# Refining a nanobody against ThiS

Our target is the thiamine biosynthesis protein ThiS from Neorickettsia: MSDKEKIIINVNGDNIAVEPGTTLSDLVHLLKLDTSQMAVELNQIIIPRSLYGEHVLKAGDSVEIVEFVGGG

We start from this nanobody: QVQLQESGGGLVMTGGSLRLSCAVSGRTSSVLTMAWFRQAPGKEREFVSGMSIILRRTYSADSVKDRFTISRDKTKNTVYLQMNSLKPEDTAVYYCAASKENIVSPGYDEDSADYWGQGTQVTVSS

Backbone model:
Amino acid sequence: MSDKEKIIINVNGDNIAVEPGTTLSDLVHLLKLDTSQMAVELNQIIIPRSLYGEHVLKAGDSVEIVEFVGGG
Amino acid sequence: QVQLQESGGGLVMTGGSLRLSCAVSGRTSSVLTMAWFRQAPGKEREFVSGMSIILRRTYSADSVKDRFTISRDKTKNTVYLQMNSLKPEDTAVYYCAASKENIVSPGYDEDSADYWGQGTQVTVSS
């Protein structure tokens, strides 16, 4: 079997290469983000944290990640 | 696979300003963090300022945080370090560094950098 080609997605306005089959949950893990302190939009639709694992990214997907900086 | 080229160093008087540039080329989609480090004669290389590309978050060492600002021009794939209110102790070779990890806080360890530029000299005279 040939190696899988990476796909390009746009995250916060920048192109990022990920493996085919990457979920939104995988992306958050790869970026080492604290899911309790962030909001994610996939193609302009807010995705609840409980559903990150159900969303498989496709080439050209647009992901907006906003991390909240909370007090104490 | 990623090349970094610094420019903009030089001689400047105490209290002056200087802007460094770091042109980024190659496989730039693998880069998640950019940073500046510096090394004064006889000293260890130290972190100056960094930026998480994904989160658009910047952070700086305490010694420079009110004087230096890191920024990025995405269309030119260039990262800048604006240095204001320069002091003689800022004299150093300044290095651009890039990491494949998303680093979002102060304490960027130079061992986390995957790519380095060759450096540009900044000399602050009194």

Every structure and outcome here is a computational prediction, and nothing comes from an assay. Residues are numbered sequentially, without an antibody numbering scheme.

Look first at the site. The nanobody's Leu32 in CDR1 and Ile54 and Leu55 in CDR2 cover a hydrophobic patch formed by target Val11, Ile16, Leu31 and Leu33. Around it, binder Arg57 and Arg72 form salt bridges with target Glu67 and Asp14, respectively. We compare each variant with the best design so far, the parent sequence, which stays in place unless beaten.

## Variant 1

We begin with arginine 57 to leucine and glutamate 101 to serine. The pair comes out behind in the prediction, with no reliable pose. Leucine cannot keep the salt bridge to target Glu67, a plausible cost, although binder Glu101, which grazes target Lys32, also changes.

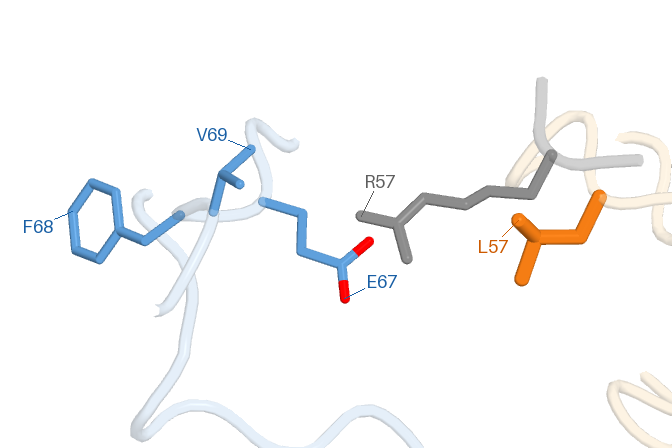
Arginine 57 to leucine, with the old side chain gray, the new orange, and target Glu67, Phe68 and Val69 blue. Here and below, any dashes link polar atoms that lie close in one sampled model; the text follows the consensus of the predictions, so the two can differ.

## Variant 2

Arginine 56 to tyrosine with arginine 57 to lysine is predicted to weaken binding. In the parent sequence, the first arginine hydrogen-bonds to the backbone of target Asn12 and the second pairs with target Glu67. Lysine keeps the charge with less reach, but the uncertain pose leaves the cause open.

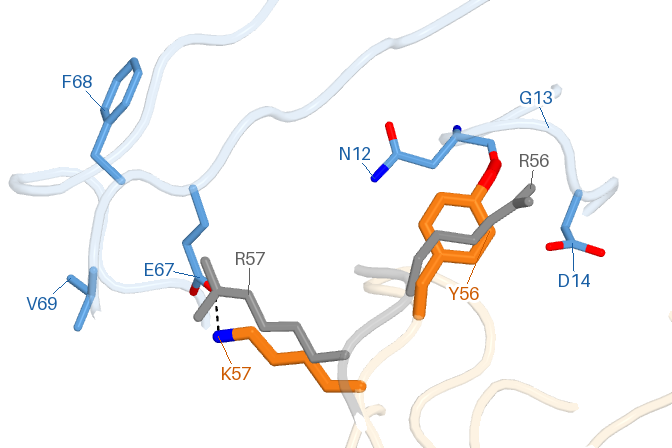
Arginine 56 to tyrosine and arginine 57 to lysine, near target Asn12 and Glu67.

## Variant 3

Now consider CDR1: serine 29 to aspartate, serine 30 to threonine and methionine 34 to valine. These come out ahead in the prediction and carry forward.

Where serine only brushes the target's strand, Asp29 rests against target Ile8, Asn15 and Ile16 and makes a backbone-to-backbone hydrogen bond with target Ala17. That closer fit may explain the gain, though the other two substitutions, without lasting contacts, could help shape the loop.

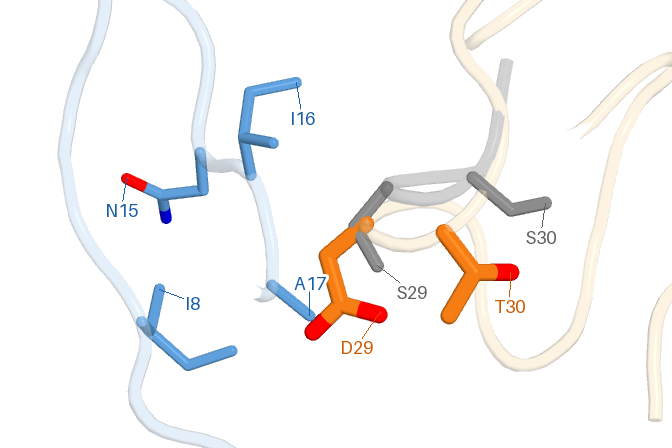
Serine 29 to aspartate and serine 30 to threonine, near target Ile8 and Ala17.

## Variant 4

Serine 52 to alanine with asparagine 102 to tyrosine is predicted to strengthen binding, so both stay. Position 52 has no stable contact either way. In CDR3, Tyr102 still lies against target Leu31, but its hydrogen bond goes to target Lys32 rather than Leu31.

Elsewhere, binder Leu32 gains target Leu30, binder Leu55 trades target Leu33 for Ile65 and Glu67, and two hydrogen bonds to target Asn12 disappear. The interface seems to resettle, and neither substitution earns sole credit.

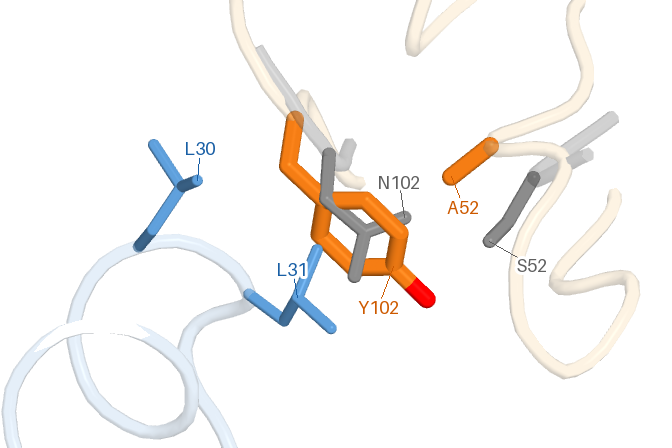
Asparagine 102 to tyrosine and serine 52 to alanine, with target Leu30 and Leu31.

## Variant 5

With aspartate 29 to phenylalanine and tyrosine 102 to serine, predicted binding weakens. Phe29 keeps aspartate's contacts, Ser102 adds a hydrogen bond to the backbone of target Leu31, and binder Arg27 gains a salt bridge with target Asp3. These contacts do not explain the decline.

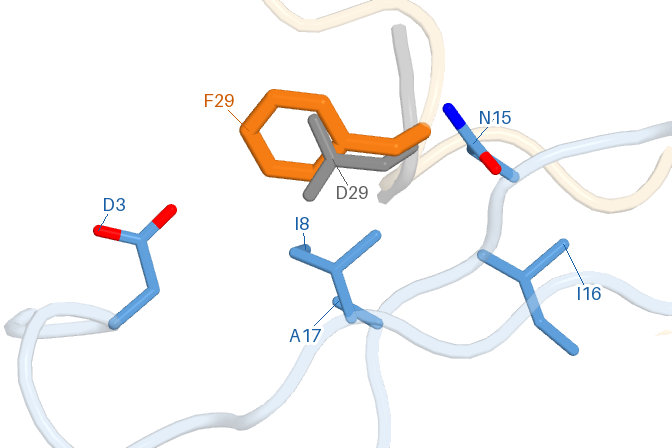
Aspartate 29 to phenylalanine, near target Asp3, Ile8 and Ala17.

## Variant 6

Tyrosine 102 to tryptophan comes out far behind in the prediction. Tryptophan touches target Leu31 and Lys32, trading the backbone hydrogen bond with Lys32 for a bond to Leu31. Its larger ring may sit awkwardly at this end of the target's helix.

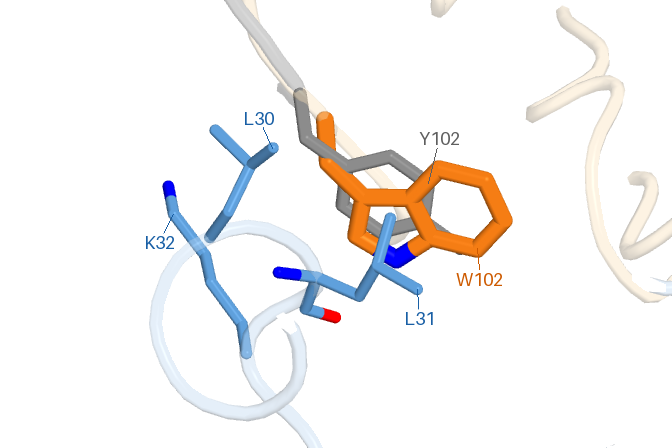
Tyrosine 102 to tryptophan, near target Leu31 and Lys32.

## Variant 7

What about aspartate 29 to phenylalanine alone? It is predicted to weaken binding. The backbone bond to target Ala17 survives, but packing there is lost, as is the contact between binder Leu32 and target Leu30. The ring may nudge CDR1 out of place.

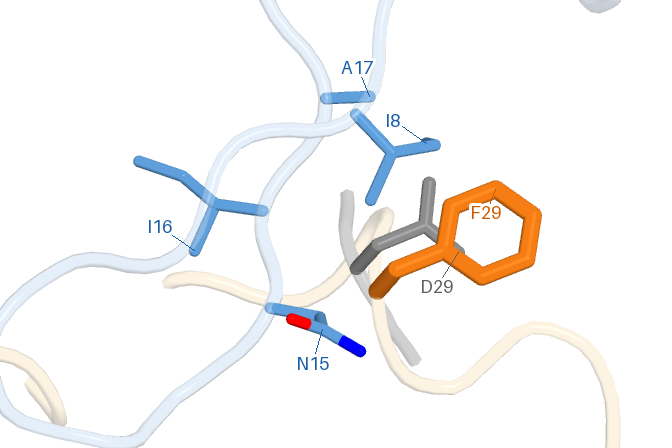
Aspartate 29 to phenylalanine, near target Ile8, Asn15, Ile16 and Ala17.

## Variant 8

Aspartate 29 to tyrosine and tyrosine 102 to phenylalanine leave the design far behind in the prediction. No dependable pose emerges. Added bulk against the strand around target Ile16 could contribute, as could losing the hydroxyl near target Leu31.

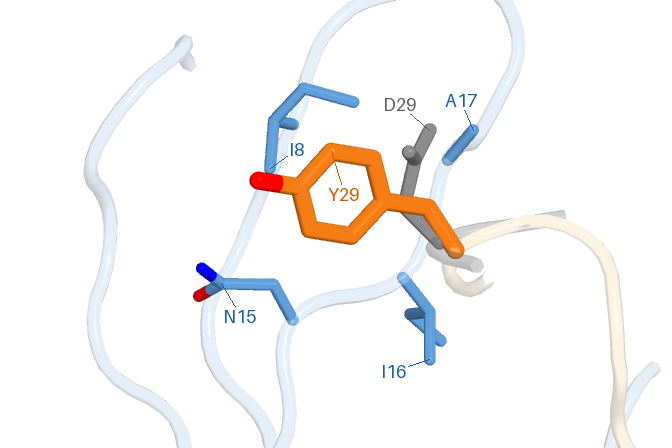
Aspartate 29 to tyrosine, near target Ile8, Asn15, Ile16 and Ala17.

## Variant 9

In CDR2, isoleucine 54 to leucine comes out behind in the prediction. Both side chains touch target Val11, Asp14, Ile16 and Leu31. Since they differ only in branching, we can infer that this patch is sensitive to shape as well as hydrophobicity.

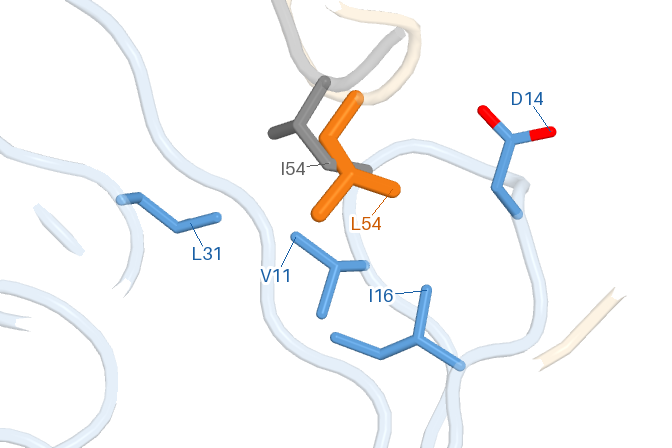
Isoleucine 54 to leucine, near target Val11, Ile16 and Leu31.

## Variant 10

Next come tyrosine 102 to serine and tyrosine 108 to phenylalanine. Together they are predicted to strengthen binding, and both join the parent sequence.

Ser102 keeps tyrosine's contacts and adds a hydrogen bond to the backbone of target Leu31, while binder Leu55 regains target Leu33. A small hydroxyl group plausibly suits the exposed backbone at a helix end. Still, Phe108 may contribute indirectly, despite having no persistent target contact.

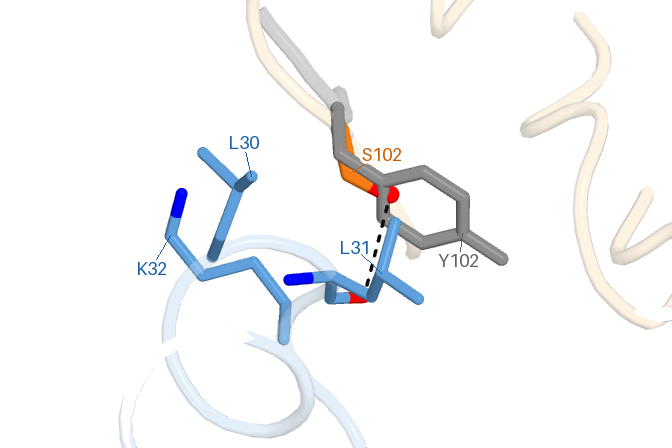
Tyrosine 102 to serine, near target Leu31 and Lys32.

## Variant 11

Take threonine 30 to glutamine, arginine 57 to methionine and serine 102 to phenylalanine. Predicted binding weakens sharply, and the nanobody's placement becomes uncertain. Methionine lacks the charge for target Glu67, and phenylalanine lacks a hydroxyl for target Leu31. Either could matter more than threonine's faint contact with target Ala17.

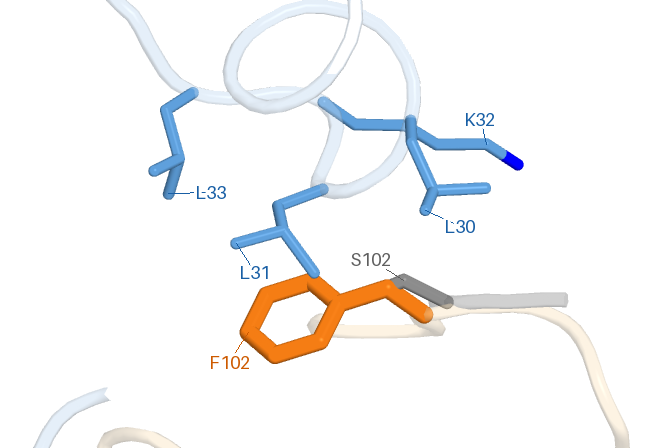
Serine 102 to phenylalanine, near target Leu31, Lys32 and Leu33.

## Variant 12

Threonine 30 to tyrosine with serine 102 to asparagine comes out behind in the prediction. Tyr30 makes fuller contact with target Ala17, but Asn102 loses the backbone hydrogen bond to target Lys32. That loss may outweigh the added packing.

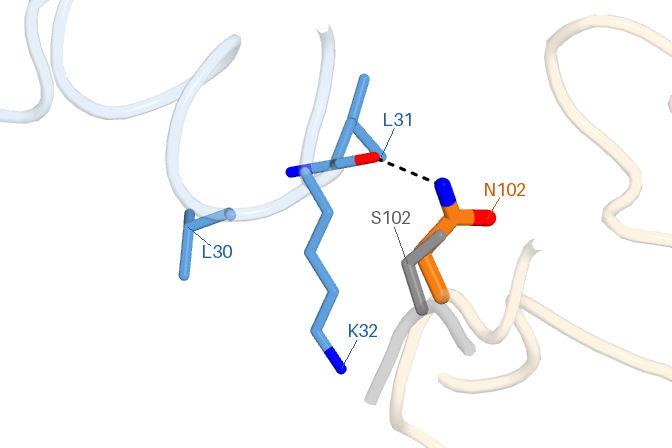
Serine 102 to asparagine, near target Leu31 and Lys32.

## Variant 13

Leucine 32 to phenylalanine is predicted to weaken binding greatly. The leucine nestles among target Ile16, Leu30 and Leu31. We have no trustworthy pose for phenylalanine, but a larger, rigid ring probably fits that surface less well.

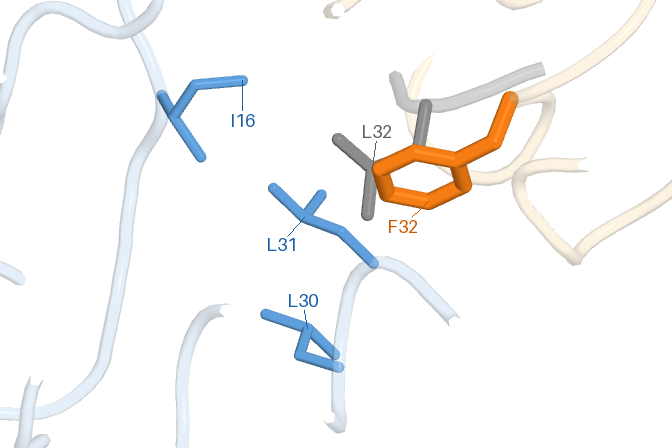
Leucine 32 to phenylalanine, near target Ile16, Leu30 and Leu31.

## Variant 14

With threonine 33 to serine and serine 102 to asparagine, the design falls behind in the prediction. Position 33 makes no regular contact, while Asn102 again loses the bond to target Lys32. Binder Asp29 also lets go of target Asn15, and binder Lys74 of target Asn12. Together these losses may outweigh binder Ile54's new contact with that same Asn12.

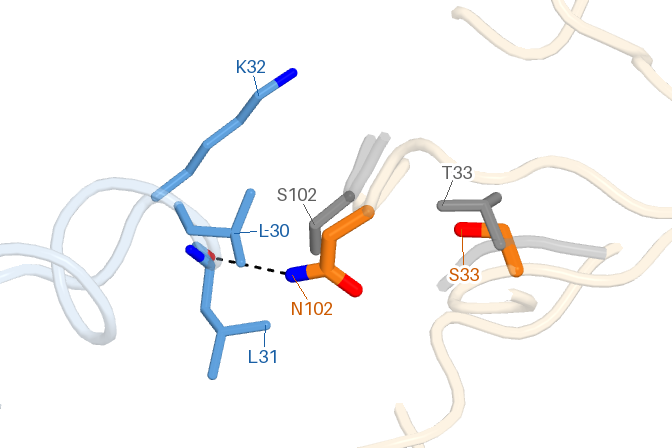
Serine 102 to asparagine and threonine 33 to serine, with target Leu31 and Lys32.

## Variant 15

Threonine 30 to leucine comes out ahead in the prediction and is kept. Threonine only skims target Ala17, whereas leucine leans on target Asp3. Binder Lys100 gains a salt bridge to that aspartate, and binder Lys74 now touches target Asp14. The longer side chain may help settle the target's N-terminal end against the nanobody.

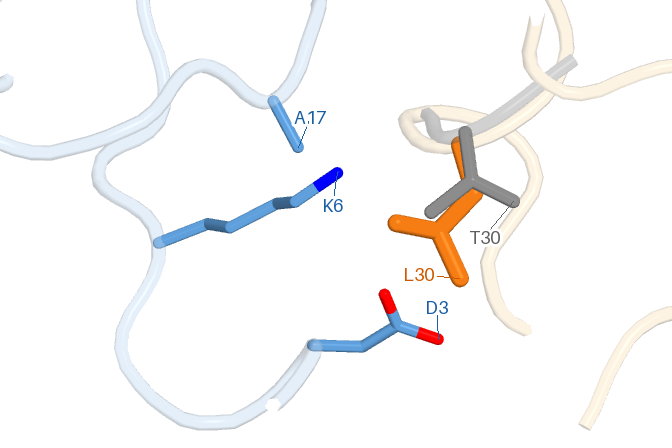
Threonine 30 to leucine, near target Asp3, Lys6 and Ala17.

## Variant 16

Combining aspartate 29 to tyrosine, leucine 32 to phenylalanine and serine 102 to asparagine is predicted to weaken binding substantially. Tyr29 loses packing against target Ala17, Phe32 adds target Leu30, and Asn102 keeps serine's contacts. Such modest shifts do not account for so large a drop.

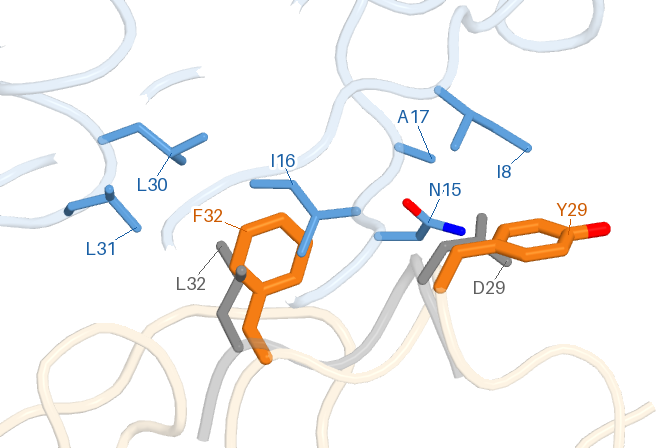
Aspartate 29 to tyrosine and leucine 32 to phenylalanine, near target Ile16 and Leu31.

## Variant 17

Here we have aspartate 29 to phenylalanine, lysine 100 to aspartate and serine 102 to asparagine. The variant comes out far behind in the prediction, without a convincing pose. Reversing the charge at position 100 could turn attraction to target Asp3 into repulsion, though the other substitutions may share the blame.

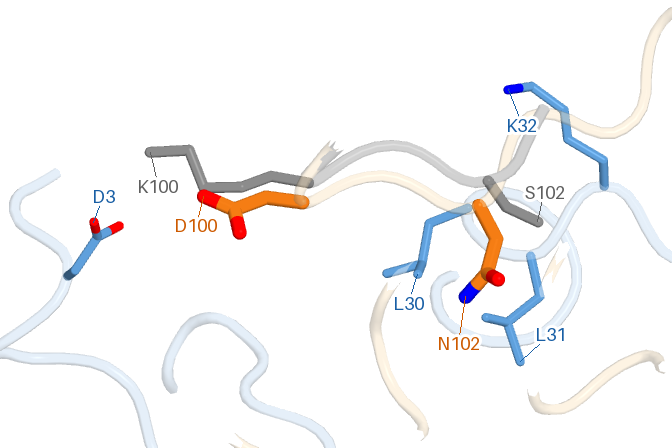
Serine 102 to asparagine and lysine 100 to aspartate, overlaid on the parent sequence's pose near target Asp3 and Leu31.

## Variant 18

Arginine 27 to histidine, leucine 32 to tryptophan and serine 102 to phenylalanine weaken predicted binding by a wide margin. His27 loses arginine's faint contacts. Trp32 reaches additional target residues, Val18 and Leu30, but Phe102 gives up the hydrogen bond to target Leu31. Binder Lys74 and Lys100 lose their bonds to target Asn12 and Asp3, suggesting that added bulk disturbs the polar rim.

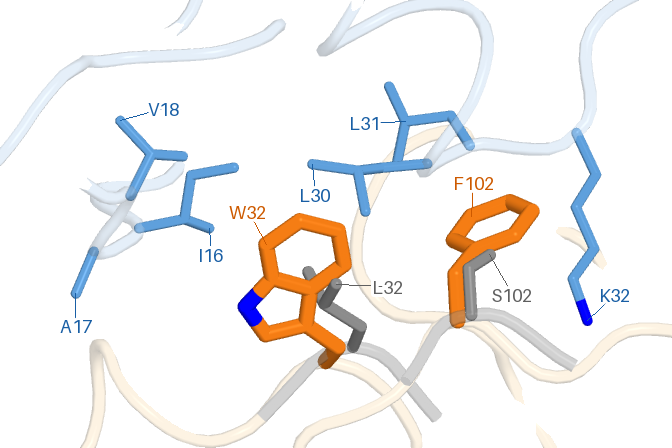
Leucine 32 to tryptophan and serine 102 to phenylalanine, near target Ile16, Val18 and Leu31.

## What the predictions favor

The best design is variant 15, far ahead of the start in the prediction: QVQLQESGGGLVMTGGSLRLSCAVSGRTDLVLTVAWFRQAPGKEREFVSGMAIILRRTYSADSVKDRFTISRDKTKNTVYLQMNSLKPEDTAVYYCAASKESIVSPGFDEDSADYWGQGTQVTVSS

It differs from the starting nanobody at Asp29, Leu30, Val34, Ala52, Ser102 and Phe108.

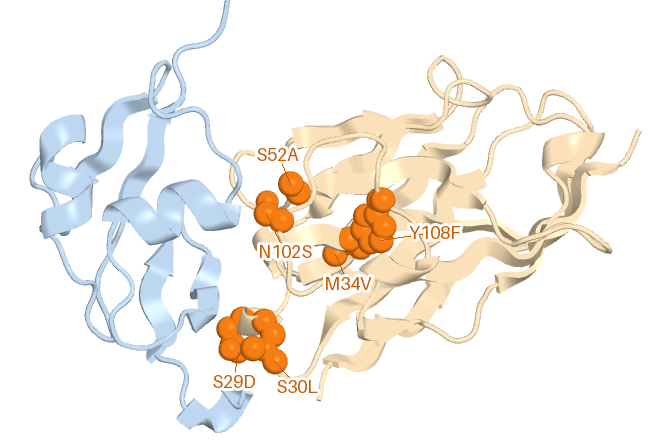
The final complex, with the target pale blue, the binder pale orange and the substituted side chains as orange spheres.

At the center, the predictions favor branched aliphatic side chains: binder Leu32, Ile54 and Leu55 over target Val11, Ile16, Leu31 and Leu33. Around them, they favor positive charges, with binder Arg57 facing target Glu67, Arg72 and Lys74 facing target Asp14, and Lys100 facing target Asp3. Leucine at binder position 30 also reaches that Asp3.

Where the target offers backbone, the favored design uses compact polar residues: binder Asp29 along the strand and Ser102 at the helix end. The predictions argue against aromatic rings at binder positions 29 and 32, tryptophan at 102 and leucine at 54. Removing the positive charge at 57 or 100 also looks unfavorable, though it appears only alongside other substitutions. Touching more of this target does not by itself improve predicted binding, so match each side chain's shape and charge to its place.